Side-chain replacements in a nanobody against an ASCH domain-containing protein

Target, an ASCH domain-containing protein from the TACK group: MQKKLKFKGKYKEALISGRKKTTLRLSTELKPGDIVILEAGEEELGEAVIERVLDIRIEELTDKHAAEDGFSSKAELLRELKSIYGSSVLREGTRLKLIKFELRKGEVGEK

Starting nanobody (VHH): EVQLVESGGGVVQPGGSLRLSCVASRIAFSLNSLAWYRQTPGNQRDWLATILSGGSTVYADSVKGRFTVSRDNAKNTVYLQMNSLRPEDTALYYCRDVKGDYWGQGTLVTVSS

Predicted complex (target, then binder):
Amino acid sequence: MQKKLKFKGKYKEALISGRKKTTLRLSTELKPGDIVILEAGEEELGEAVIERVLDIRIEELTDKHAAEDGFSSKAELLRELKSIYGSSVLREGTRLKLIKFELRKGEVGEK
Amino acid sequence: EVQLVESGGGVVQPGGSLRLSCVASRIAFSLNSLAWYRQTPGNQRDWLATILSGGSTVYADSVKGRFTVSRDNAKNTVYLQMNSLRPEDTALYYCRDVKGDYWGQGTLVTVSS
Repeated sequence: MQKKLKFKGKYKEALISGRKKTTLRLSTELKPGDIVILEAGEEELGEAVIERVLDIRIEELTDKHAAEDGFSSKAELLRELKSIYGSSVLREGTRLKLIKFELRKGEVGEK
Repeated sequence: EVQLVESGGGVVQPGGSLRLSCVASRIAFSLNSLAWYRQTPGNQRDWLATILSGGSTVYADSVKGRFTVSRDNAKNTVYLQMNSLRPEDTALYYCRDVKGDYWGQGTLVTVSS
């Protein structure tokens, strides 16, 4: 029952470095305390613990949210969300799940 | 099938410390990742901390710096060291085998002011 949390391959370095520690999804069944496999492209990066799952509306996103998601600004984050989900995601009132996670370090190995 | 038994709960004054234990049976081979949660009446269980099979730990922001999770694989036991306890830490504390989604029966911690 190991769930996966999948990302585009371009996010691999940001995920491994910890620069990207959140993701925004339209829906999720993940809950705090769940353990998932992070996968970027077709590469498994390791296990992560889900720390928080918050409901957030699109208009509530800030530059701080963007930074934790691996972007330099809110504008960059919104462009990526539009690219992934289509322009309808940008309508005021759109609800997203903000998922915060902690990637288990790959160098320590898995037992 | 996994059985989890929490112990170590009790009554402590604010600022005090307690160490909880979670002993797992029938899972010596599968004792990989355990997590601590707590629950107050009328609320959902809140995740507090996880220890992975390799020993890596992750904490909820609410308990970072006050709670420490550790494990003794020879005893199939995971511990939760709770320091600087506050009245809002009063709860029923559970351990969980995350992969199998097994839960213990809980141990009660009361922090009275």

The site is a patch of target strands carrying nonpolar I35 and V49 among charged D34, E51, E102 and R104. Binder W47, T50, L52, V58 and V98 cover the nonpolar residues, while binder R96 forms a salt bridge with target D34 and binder Y37 hydrogen-bonds to the backbone of target P32.

All structures and outcomes here are computed, and none comes from experiment. Numbering runs sequentially along each chain, with no antibody scheme. Each step makes replacements in the incumbent, the best binder so far, and is compared with it.

The first step, S33F+V58L+Y59R, lowers predicted affinity sharply. Binder V58 normally rests against target V49, E51 and E102, while binder S33 and Y59 only graze the surface. All three side chains grow or lengthen, so crowding is plausible, but the variant has no reliable pose to show it.

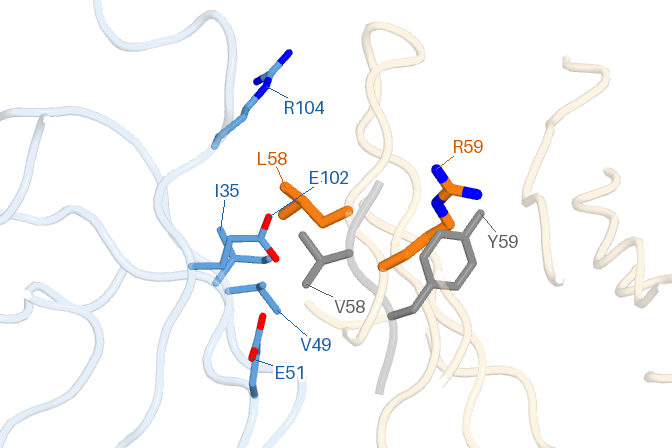
V58L and Y59R near target V49, E51 and E102, with old side chains gray, new ones orange and target residues blue. The close-ups each come from a single predicted structure, whose polar contacts are dashed; the text goes by what most predictions agree on, which may be fewer bonds.

L52D+S56L+V58R gives a much poorer predicted binder, with no dependable placement. Binder L52 and V58 cover target I35 and V49, and putting charges against these nonpolar side chains probably costs both packing and hydration.

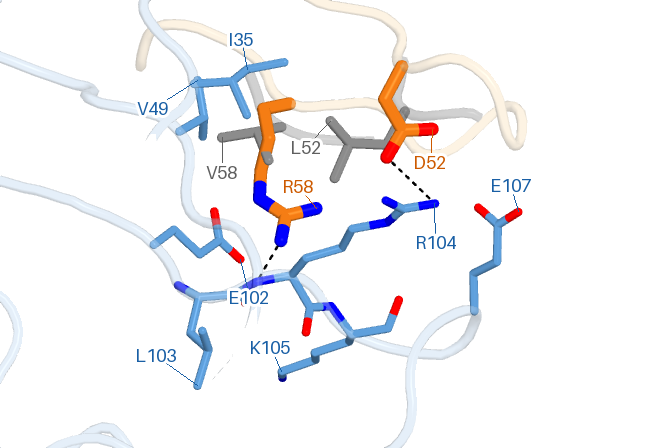
V58R and L52D beside target I35, V49 and R104.

T50S+S56P+Y59W is computed to be strongly unfavorable, and its pose is uncertain. Serine lacks a methyl group that binder T50 may use against target V49, and proline constrains the backbone next to target R104. Either could matter, as could the bulky tryptophan.

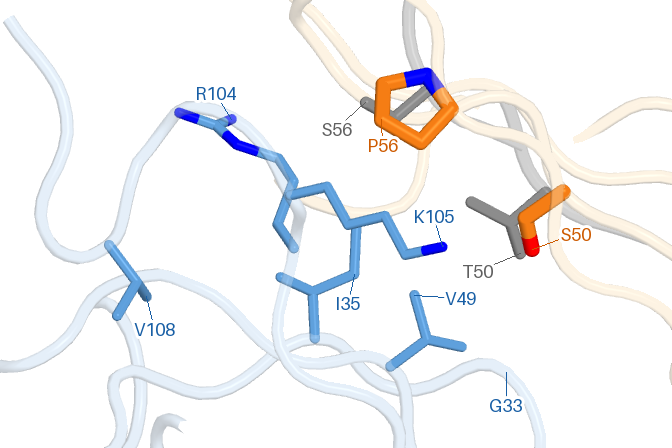
S56P and T50S with target V49 and R104.

With G54E+V98I, predicted affinity falls steeply and no clear pose emerges. Binder G54 has no steady contact, whereas binder V98 lies against target I35. Isoleucine adds just one carbon, so either that fit is exacting or the glutamate is poorly tolerated.

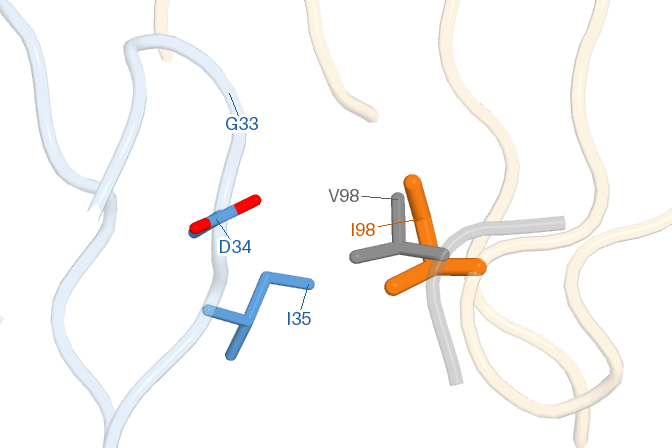
V98I beside target G33, D34 and I35.

L34F+G54S makes a better predicted binder and becomes the incumbent. The new serine brushes target E107, offering a small polar group to an acidic loop residue. Binder position 34 has no steady target contact before or after, so any contribution from phenylalanine is presumably indirect.

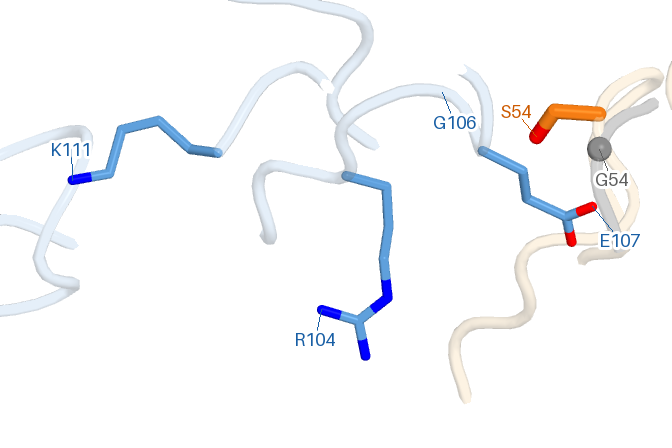
G54S near target R104 and E107.

After T50W+L52R+Y59H, predicted affinity drops far below the incumbent's. No trustworthy pose remains, but a large ring may not fit where binder T50 meets target V49. The arginine also puts a positive charge where binder L52 lies against target R104.

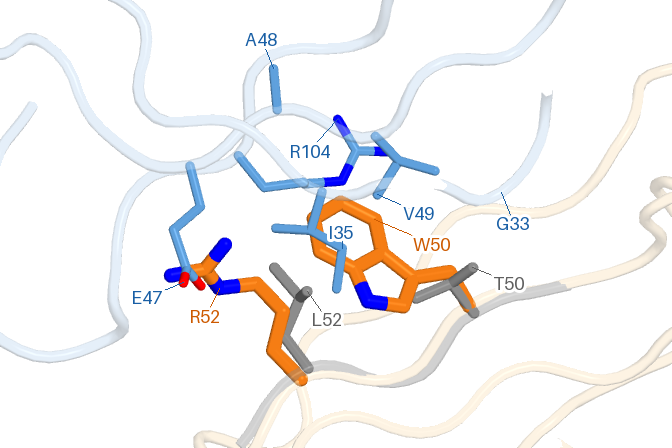
L52R and T50W overlaid on the earlier design's pose, with target I35, V49 and R104.

S54G+S56T+Y59H is computed to be unfavorable. Binder T56 still meets target R104, and binder H59 grazes target E51 as tyrosine did. Restoring glycine removes the light touch on target E107, which hints that the serine is useful without isolating its effect.

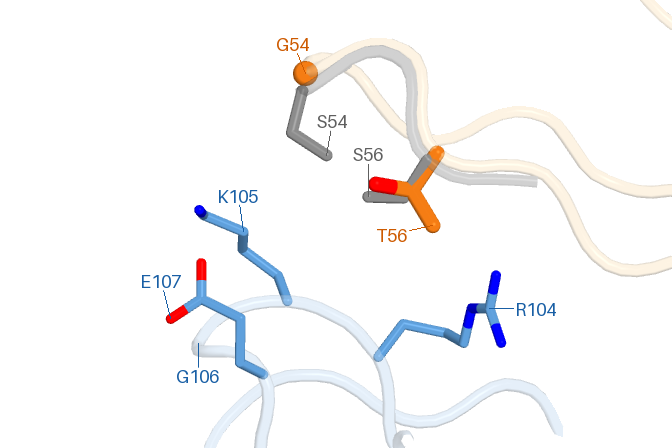
S56T and S54G near target R104 and E107.

For G55D+S56L+V98S, predicted affinity falls heavily. Binder L56 still meets target R104, S98 still meets target I35, and position 55 remains without steady contact. The contacts therefore do not explain the loss, although serine offers an isoleucine less nonpolar surface than valine does.

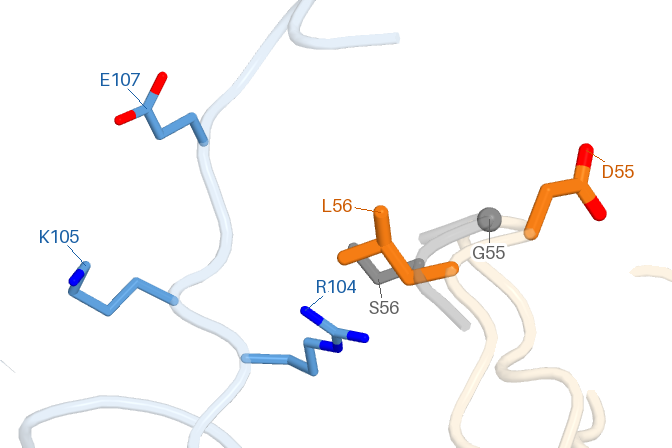
S56L and G55D beside target R104, K105 and E107.

S56N+V58N+R96K yields a far poorer predicted binder that cannot be placed reliably. Asparagine brings a polar amide to where binder V58 covers target V49. Lysine keeps the charge of binder R96, but may not reproduce its reach and hydrogen bonding toward target D34.

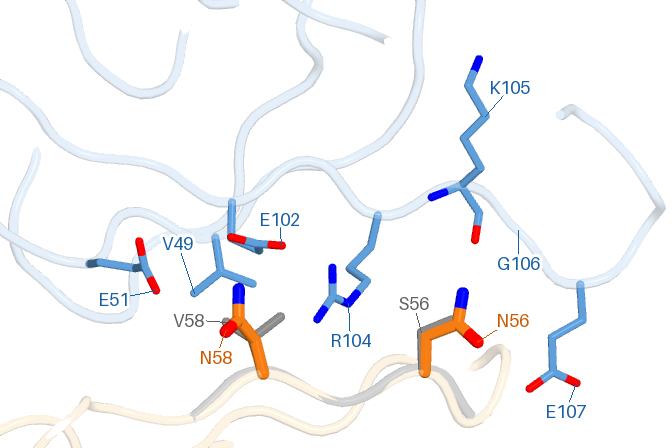
V58N and S56N overlaid on the earlier design's pose, with target V49, E102 and R104.

With N32R+S53V+G100H, predicted affinity rises, and the variant takes over as incumbent. None of these positions had a steady contact before. Now binder R32 lies against target E110, a suitable partner for a positive side chain, while V53 and H100 touch it lightly. The backbone of binder S33 also hydrogen-bonds to E110, and binder K99 reaches target Q2. This wider interface seems to outweigh the new closeness of binder D97 to the like-charged E110.

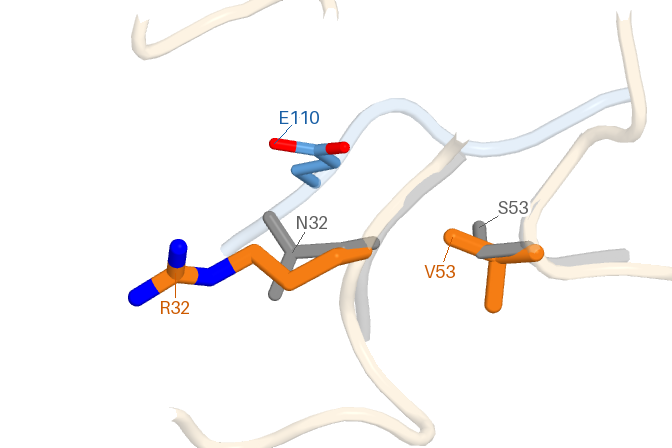
N32R and S53V around target E110.

T57Q+V98K+K99L is computed to be highly unfavorable and leaves the pose unresolved. Binder V98, by now against target D34 and I35, becomes long and charged, while binder K99 loses its charge beside target E110. Binder T57 bonds to target R104 through its backbone, which glutamine could in principle preserve.

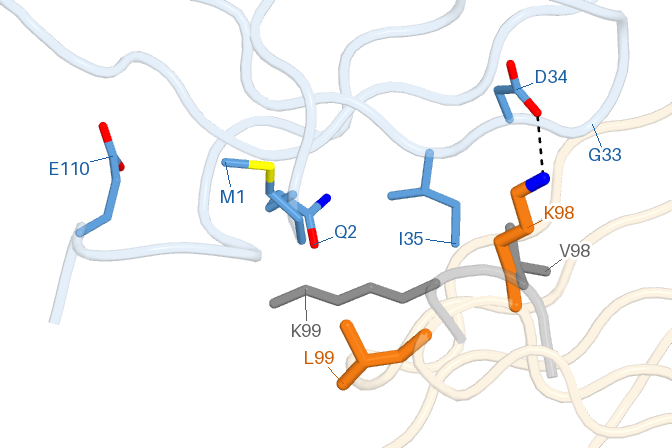
K99L and V98K near target Q2, D34, I35 and E110.

V58T+V98L sends predicted affinity down sharply, again without a credible pose. Threonine keeps valine's shape but brings a hydroxyl toward target V49, and leaves less nonpolar surface. Leucine stays nonpolar but branches farther out at target I35. At least one of these modest changes appears costly.

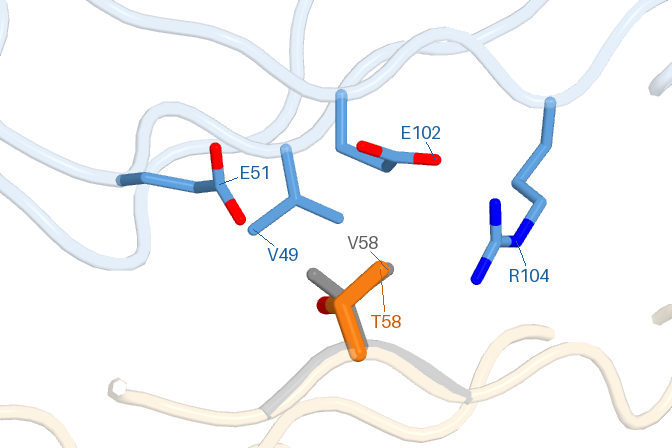
V58T overlaid on the earlier design's pose, with target V49, E51 and E102.

F29V+S33G+T57I is computed to be favorable and is carried forward. Binder positions 33 and 57 keep their backbone hydrogen bonds to target E110 and R104, and position 29 still has no steady contact. The differences lie elsewhere: binder T50 gains a hydrogen bond to the backbone of target G33, V53 settles against target E110, and L52 gains target V49 while losing E107. The loops may be seating better, though no single replacement can be credited.

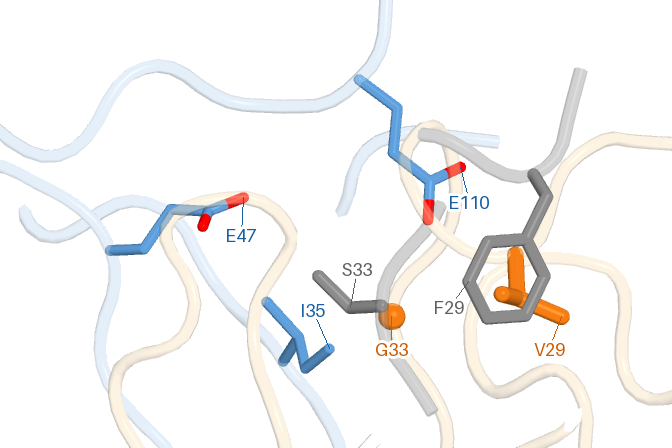
S33G and F29V with target I35, E47 and E110.

T50N+L52N+V58I produces a much poorer predicted binder with no settled pose. All three original side chains meet target V49, and binder T50 and L52 also meet I35. Two amides probably spoil this nonpolar cluster, and T50's hydrogen bond may be lost too.

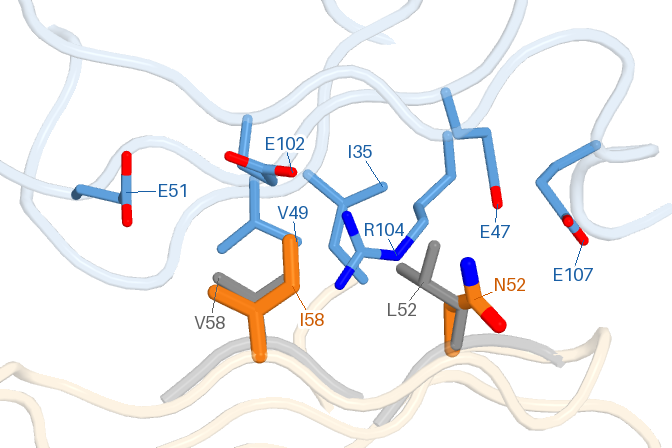
V58I and L52N overlaid on the earlier design's pose, with target I35, V49 and R104.

Under S54K+R96Y+V98F, predicted affinity falls a long way and placement is unreliable. Binder S54, now hydrogen-bonded to target E107, gives way to a much longer side chain. Tyrosine would relieve binder R96's like-charge approach to target K31, but cannot form its salt bridge with D34. Phenylalanine may also crowd target I35.

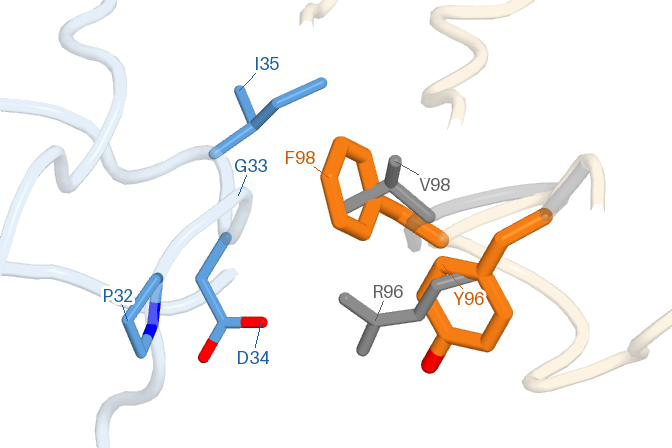
V98F and R96Y overlaid on the earlier design's pose, with target D34 and I35.

G33N+V98M is strongly unfavorable by computation, and no firm pose results. Asparagine adds bulk where the binder's backbone bonds to target E110. Methionine replaces compact valine with a long, flexible chain at target D34 and I35, so both changes could disturb a close fit.

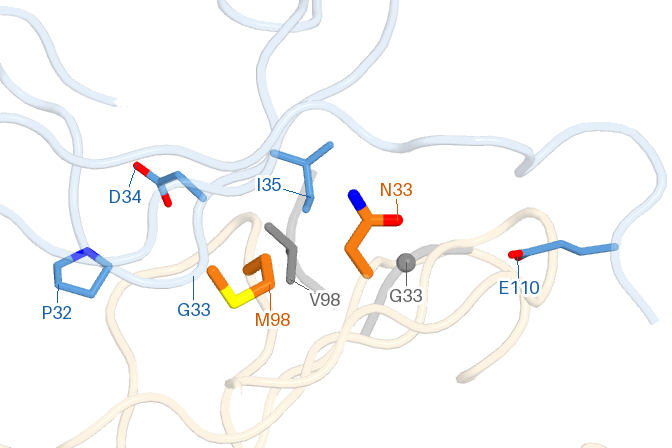
V98M and G33N near target D34, I35 and E110.

With V53M+S56K, predicted affinity falls. Methionine loses the steady contact that binder V53 makes with target E110. Binder K56 still meets target R104 as serine did, but now pairs two positive charges, which may add to the cost.

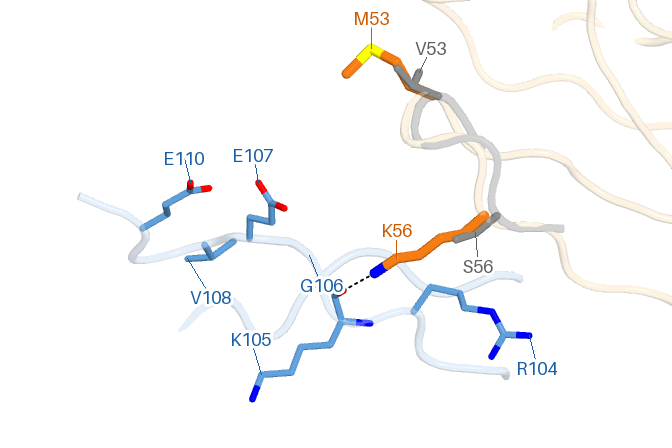
S56K and V53M near target R104, E107 and E110.

The best design overall is the incumbent from step 13, carrying F29V+N32R+S33G+L34F+S53V+G54S+T57I+G100H. It is a far better predicted binder than the start, and its interface is modelled with confidence.

Final sequence: EVQLVESGGGVVQPGGSLRLSCVASRIAVSLRGFAWYRQTPGNQRDWLATILVSGSIVYADSVKGRFTVSRDNAKNTVYLQMNSLRPEDTALYYCRDVKHDYWGQGTLVTVSS

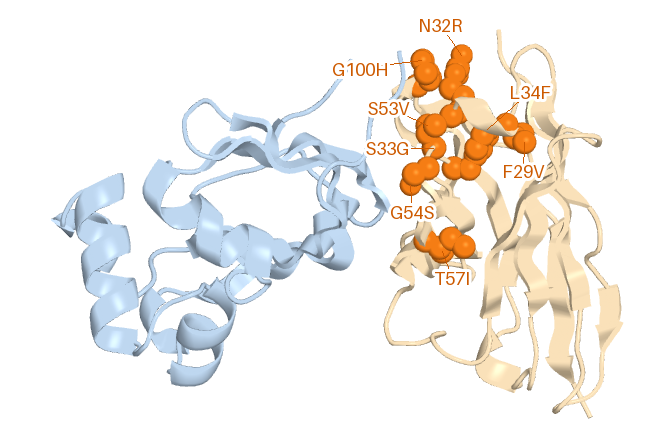
The final complex, with the target pale blue, the binder pale orange and side chains that differ from the start as orange spheres.

The predictions favor keeping the cover over target I35 and V49: binder W47, threonine at 50, leucine at 52, and compact valines at 58 and 98. They also favor retaining binder R96 for target D34, Y37 for the backbone of target P32, and small S56 beside target R104. Every variant altering 50, 52, 58, 96 or 98 is a much poorer predicted binder, even with conservative replacements, although each includes other changes.

The predicted gains accompany new contacts at the edge of that patch, with target E107 and E110. The favored binder arrangement is serine at 54, arginine at 32, valine at 53 and lysine at 99, with backbone hydrogen bonds from 33 to target E110 and from 57 to target R104. The predictions argue against polar or bulky replacements over the nonpolar center, extra positive charge beside target R104, and giving up the salt bridge to target D34.